# Nanobody design against a eutherian C-type lectin domain-containing protein

Target, a C-type lectin domain-containing protein from Eutheria (possibly a single domain): CPSEWLKYQEKCYWFSNELKSWSDSYGYCLERNSHLVIIQDQFEMAFIQKNLKQSNYVWIGLNFTSQKRTWNWVDGSPFASKIFFIKGPATENSCAAIKGNKIYSETCSSVFKWICQFLSK

Starting nanobody, numbered sequentially along the chain: EVQLAESGGGLVEPGGSLRLSCAASGRTFSEYLMGWGRQAPGKQRELVATINTIGVIYYVDSVKGRFTISRDNAKNTVYLQMNSLKPEDTAVYYCNARLLRGSLPAPPSWGQGTQVTVSS

Modelled complex:
Amino acid sequence: CPSEWLKYQEKCYWFSNELKSWSDSYGYCLERNSHLVIIQDQFEMAFIQKNLKQSNYVWIGLNFTSQKRTWNWVDGSPFASKIFFIKGPATENSCAAIKGNKIYSETCSSVFKWICQFLSK
Amino acid sequence: EVQLAESGGGLVEPGGSLRLSCAASGRTFSEYLMGWGRQAPGKQRELVATINTIGVIYYVDSVKGRFTISRDNAKNTVYLQMNSLKPEDTAVYYCNARLLRGSLPAPPSWGQGTQVTVSS
Repeated sequence: CPSEWLKYQEKCYWFSNELKSWSDSYGYCLERNSHLVIIQDQFEMAFIQKNLKQSNYVWIGLNFTSQKRTWNWVDGSPFASKIFFIKGPATENSCAAIKGNKIYSETCSSVFKWICQFLSK
Repeated sequence: EVQLAESGGGLVEPGGSLRLSCAASGRTFSEYLMGWGRQAPGKQRELVATINTIGVIYYVDSVKGRFTISRDNAKNTVYLQMNSLKPEDTAVYYCNARLLRGSLPAPPSWGQGTQVTVSS
């Protein structure tokens, strides 16, 4: 992984020190050839929580798409509600943030820290 | 491998509108994150707007509320509707495509560009 990026298994992660809306966080990651983090299981969630320095909300790469009326990861894969539960309403302006080991629905214009990822070779 | 062809640029007065189109060929369009970037003379290329495979949209702050990105997967085309144009929007506009699940870290593929000039 590049400098300032953390490695877990086959992924590289970058943790922001700034606050941005979900959309601006998404754009930031894209400009760095990455995307907002996709969390696949509880072990990955635990790794992420161990490396967070604050207990506030942090944006992840999951939002509610009004076209499909479902939660989807930014890579287009569907959200697996069997593994994680999202607390809060699912509306047109809903984006996902983590706090502790839980995923929350938040208004996408809210400003939080975020996490970028890409796949390591 | 993907080929991108931009069109719709031109000269327009401040406050005017243009609609850019980008036709994609060579690969399955529906699997790409599509977008627009621009480069003004003497400046670095900046990302302007993106739209992913499921309709997630990003805009740079300077164009929010004025530009609208859309895609038509049946026509393999992405559009940028540019309203309320300002002289600061003068640039070569480039279409781009990337696979989010493809090579990383990798820059997007870019087209040849179309000139947009906003002047009185």

All structures and binding effects described here are computed, and none has been measured.

## CDR2 and CDR1

The first step is I54E in the binder's CDR2, where isoleucine rests against target T65, N72 and G76. Predicted affinity is essentially unchanged, so the starting design remains the parent for the next swap. The glutamate gives up those contacts for a salt bridge to target K68, while binder R101 gains a hydrogen bond to the target's G76 backbone. The gains and losses may simply cancel.

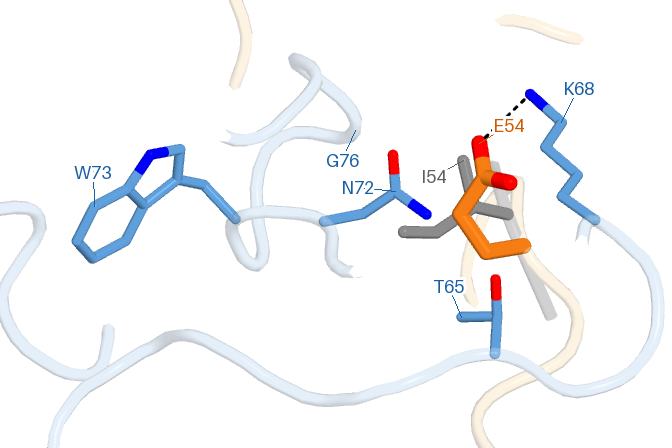
I54E near target T65, K68, N72 and G76, with the old side chain gray, the new one orange and target residues blue. These views use one predicted model apiece and draw its polar contacts as dashes; the text goes by what most predictions agree on, which may be fewer bonds.

Next comes N52R+Y58F, both in CDR2. N52 hydrogen-bonds to the backbone of target V74, and Y58 lies over Y26 and G27 on a target helix. Predicted affinity falls, and the parent stays. The variant cannot be placed reliably on the target. Arginine may be too long for the asparagine's site, or the tyrosine hydroxyl may matter.

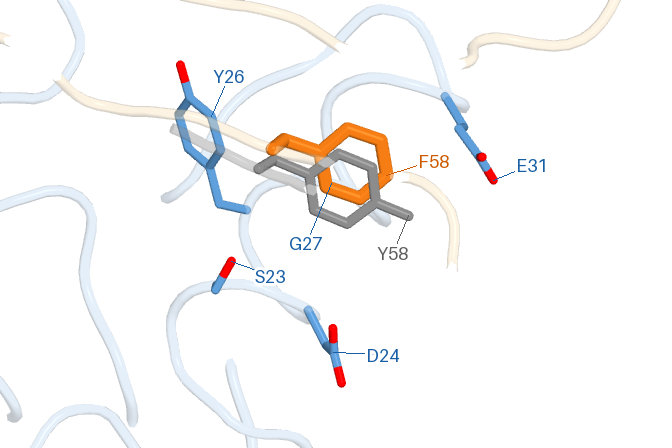
Y58F beside target D24, Y26, G27 and E31.

L33M+N52K changes the CDR1 leucine that touches target L30, along with the asparagine bonded to target V74. The result is a decrease in predicted affinity, and neither swap is kept. Both new residues retain the old partners, but the binder shifts. Its S103 and L104 reach target D75 and H35, while T50 leaves target L30 and I54 leaves T65 and N72. The longer side chains may keep their contacts only by displacing their neighbors.

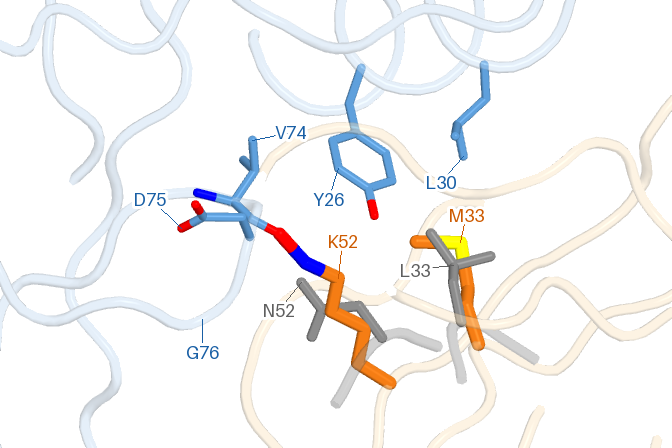
L33M+N52K with target Y26, L30, V74 and D75.

## CDR3 and the contacts along the target helix

In CDR3, R101S+L104G replaces an arginine salt-bridged to target D75 and a leucine lying against target F118. Predicted affinity holds about level, and the parent is retained. S101 has no persistent partner, and G104 only grazes target H35. Both original side chains therefore seem dispensable here, perhaps because an exposed salt bridge and a peripheral contact add little.

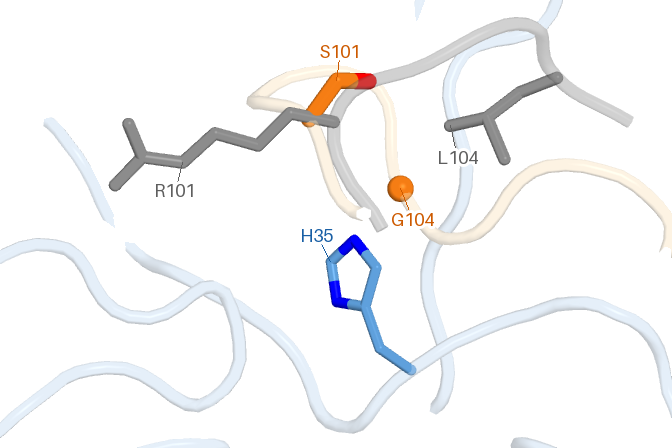
L104G+R101S near target H35, with the old binder overlaid on the new pose.

Y58I+L100D alters the tyrosine over target Y26 and G27 and the CDR3 leucine against target D75. Predicted affinity falls sharply, so the pair is dropped. No dependable binding mode emerges. Isoleucine lacks a flat ring to lay over the helix, and aspartate would bring negative charge up to D75; either could be responsible.

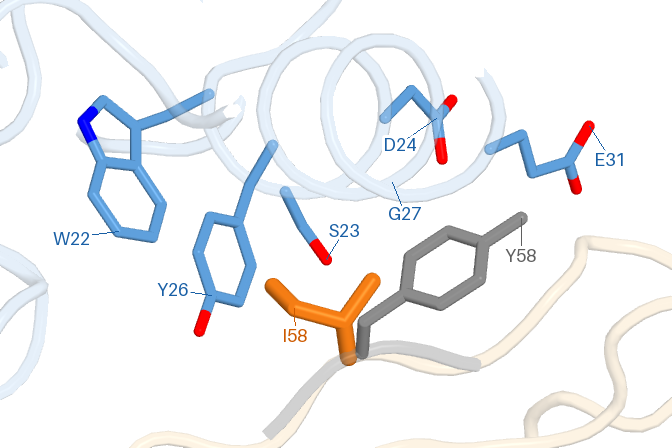
Y58I near target W22, Y26 and G27, with the variant overlaid on the earlier design's pose.

R98E reverses the charge of a CDR3 residue that hydrogen-bonds to the backbone of target L30. This single swap decreases predicted affinity and is set aside. The variant's placement is uncertain, but glutamate cannot donate a hydrogen bond to a backbone carbonyl, which plausibly explains the loss.

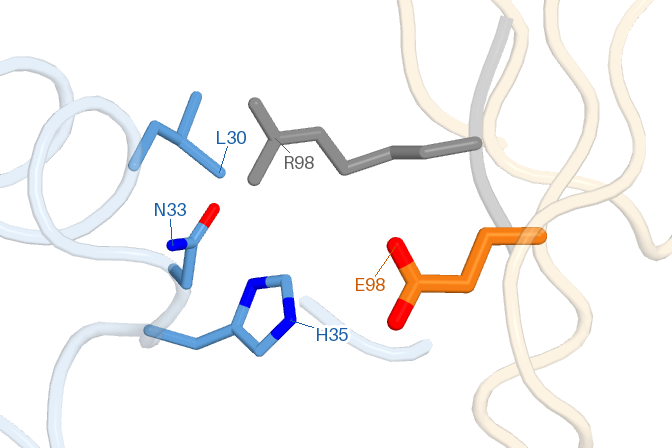
R98E beside target L30, N33 and H35.

The following step, I54R+R101D, changes the isoleucine against target T65, N72 and G76 and the arginine paired with target D75. Predicted affinity decreases, leaving the parent in place. The complex is too uncertain to assign contacts. Since R101 could be replaced earlier without evident cost, like-charge repulsion is a likelier cause than the missing bridge: R54 would sit near target K68, and D101 near target D75.

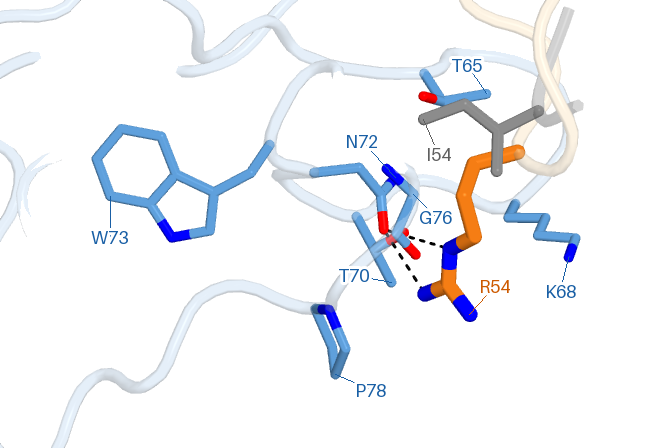
I54R among target T65, K68, N72 and G76.

Y58G+R98K swaps the ring over target Y26 and G27 and the arginine bonded to target L30. A steep fall in predicted affinity follows, and the starting design is still the parent. Again the binder finds no well-defined position. Glycine removes the side chain altogether, and lysine keeps the charge but lacks arginine's broad hydrogen-bonding group. Their separate costs are unknown.

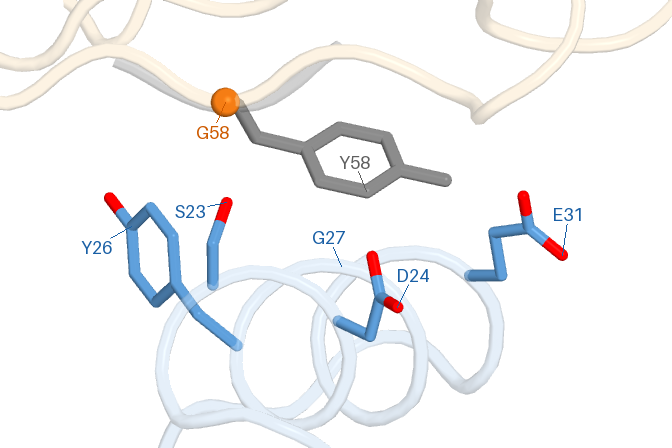
Y58G near target Y26 and G27, with the variant overlaid on the earlier design's pose.

## Around target H35 and L30

P105I replaces a CDR3 proline that touches target F118. Predicted affinity rises, and this variant becomes the parent. The isoleucine settles against target N33 and S34. Binder R98 gains a hydrogen bond to N33, and the backbones of binder G102 and S103 bond to target D75 and H35, respectively. Removing proline's constraint probably lets the loop fit more closely, so the benefit reaches beyond one side chain.

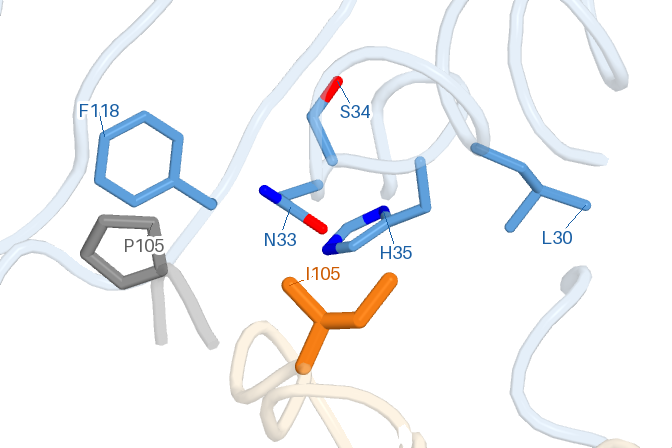
P105I with target N33, S34, H35 and F118, the old binder overlaid on the new pose.

T50R changes a small CDR2 residue in contact with target L30. Predicted affinity falls heavily, and the P105I parent stands. No trustworthy arrangement of the complex results. A long, charged side chain probably cannot fit against this hydrophobic spot, which binder L33 also occupies.

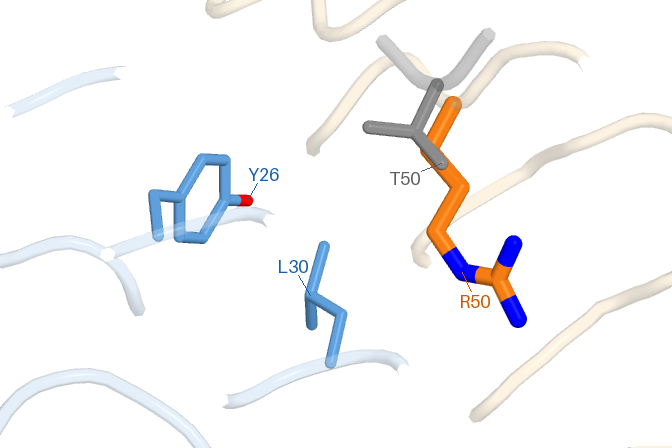
T50R next to target Y26 and L30.

L100F+L104R acts on CDR3, where L100 now touches target H35 and D75, and L104 touches target L119. With this pair predicted affinity increases, and both swaps are carried forward. F100 keeps the leucine's partners and adds target I38 and V74, while R104 stays against L119. Binder S103 trades its contacts with L119 for a backbone hydrogen bond to target D75, and I105 leaves target N33. The ring may fill its site better, though the step does not separate its effect from the arginine's.

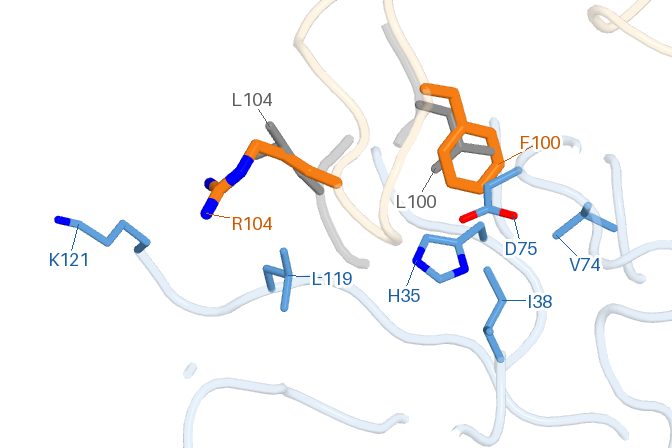
L100F+L104R with target H35, I38, V74, D75 and L119.

## The loops facing target K68 and D75

I54T+S103N changes both loops. In the parent, I54 touches target T65, K68, N72 and G76, while S103 hydrogen-bonds to target Q40 and, through its backbone, to H35 and D75. Predicted affinity rises, making this the new parent. T54 keeps all its predecessor's partners except N72. N103 retains the backbone bond to D75, exchanges the others for a bond to target Q117, and takes over the contact with target I38 from F100. Compact polar residues appear to suit these sites, but either swap could account for the gain.

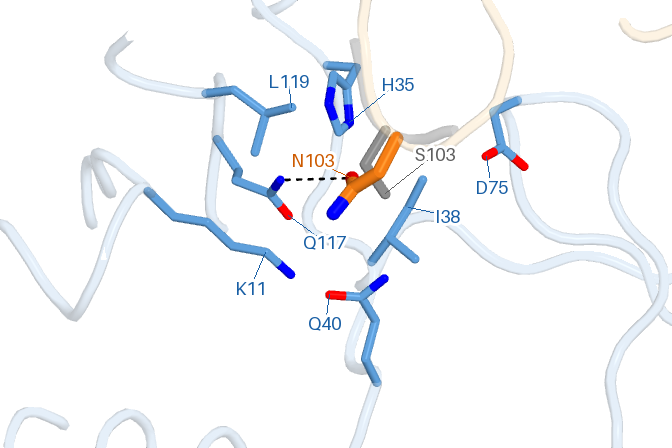
S103N among target H35, I38, Q40, D75 and Q117.

N52L+T54K replaces the asparagine bonded to target V74 and the threonine against target T65, K68 and G76. Predicted affinity decreases greatly, and the parent is kept. L52 touches target D75 but cannot make the hydrogen bond, and K54 retains only G76. Backbone bonds from binder G55 to target Q67 and from binder G102 to target D75 vanish, and framework L47 slides from target E31 to L30. The lost V74 bond and repulsion from K68 may both unseat the binder.

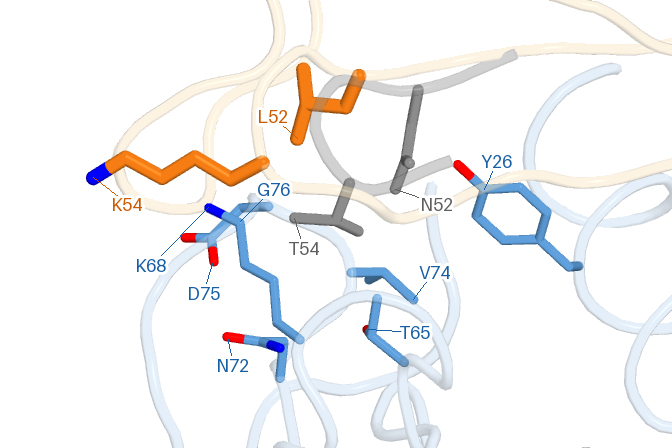
N52L+T54K with target T65, K68, V74, D75 and G76.

I105H substitutes the isoleucine now nestled against target S34 and H35. The fall in predicted affinity is large, so isoleucine stays. Histidine merely brushes target F118, and hydrogen bonds are lost from binder R98 to target N33 and from binder G102 and N103 to target D75. This largely undoes the network that followed P105I, suggesting that the loop needs a well-fitting aliphatic side chain here as well as freedom from proline.

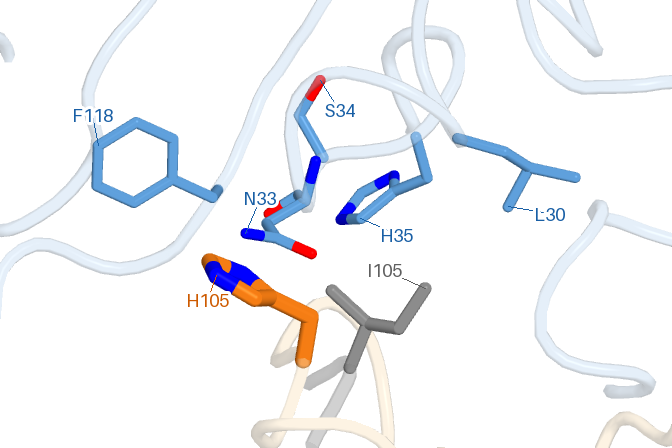
I105H near target N33, S34, H35 and F118.

T54K+N103R changes the threonine against target T65, K68 and G76 and the asparagine that meets target I38, D75 and Q117. Predicted affinity falls steeply, and the parent is unchanged. R103 is well engaged, reaching target H35, I38, Q40, D75 and L119. Yet K54 again keeps only G76, and binder G55 and G102 again lose their backbone bonds. The repeated pattern casts suspicion on lysine at 54, although it is never tested alone.

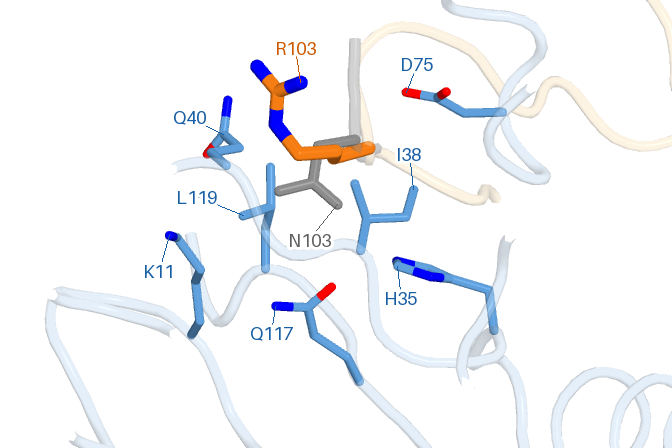
N103R among target H35, I38, Q40, D75, Q117 and L119.

## What the target favors

The best design carries I54T+L100F+S103N+L104R+P105I. Its predicted affinity is far above that of the start, and its interface is modelled with confidence.

Final sequence: EVQLAESGGGLVEPGGSLRLSCAASGRTFSEYLMGWGRQAPGKQRELVATINTTGVIYYVDSVKGRFTISRDNAKNTVYLQMNSLKPEDTAVYYCNARLFRGNRIAPPSWGQGTQVTVSS

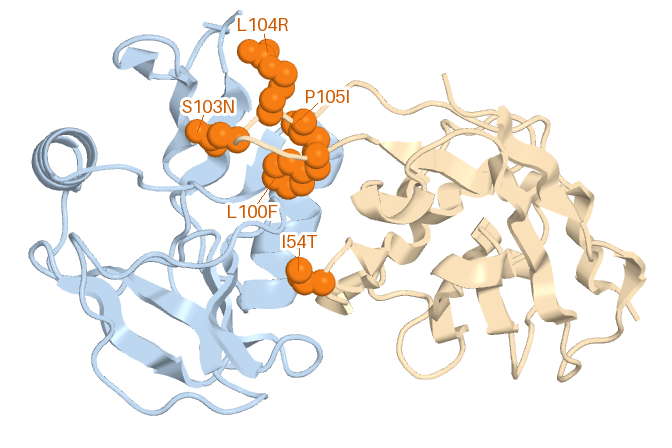
The final complex, with the target pale blue, the binder pale orange and side chains that differ from the start as orange spheres.

Along the target helix, the predictions favor compact, uncharged contacts with L30, supplied by binder L33 and T50, and a tyrosine at binder 58 over target Y26 and G27. Binder V56 covers target W22 and Y26, and framework K64 pairs with target D24, though neither is varied. Arginine at binder 98 suits the target's L30 backbone and N33, and asparagine at binder 52 suits its V74 backbone. Support for Y58 and N52 comes only from paired swaps.

In CDR3, the predictions favor isoleucine at 105, which appears to position the loop so that its backbone can bond to target D75. The best combination also has an aromatic residue at 100 against target H35 and V74, asparagine at 103 toward target Q117, and a small neutral residue at CDR2 position 54. Binder 104 seems permissive, and the salt bridge from 101 looks optional.

The predictions argue against arginine at binder 50, glutamate at 98, and proline or histidine at 105. Less directly, they disfavor long basic residues at 52, positive charge at 54 near target K68, and acidic residues at 100 or 101 near target D75.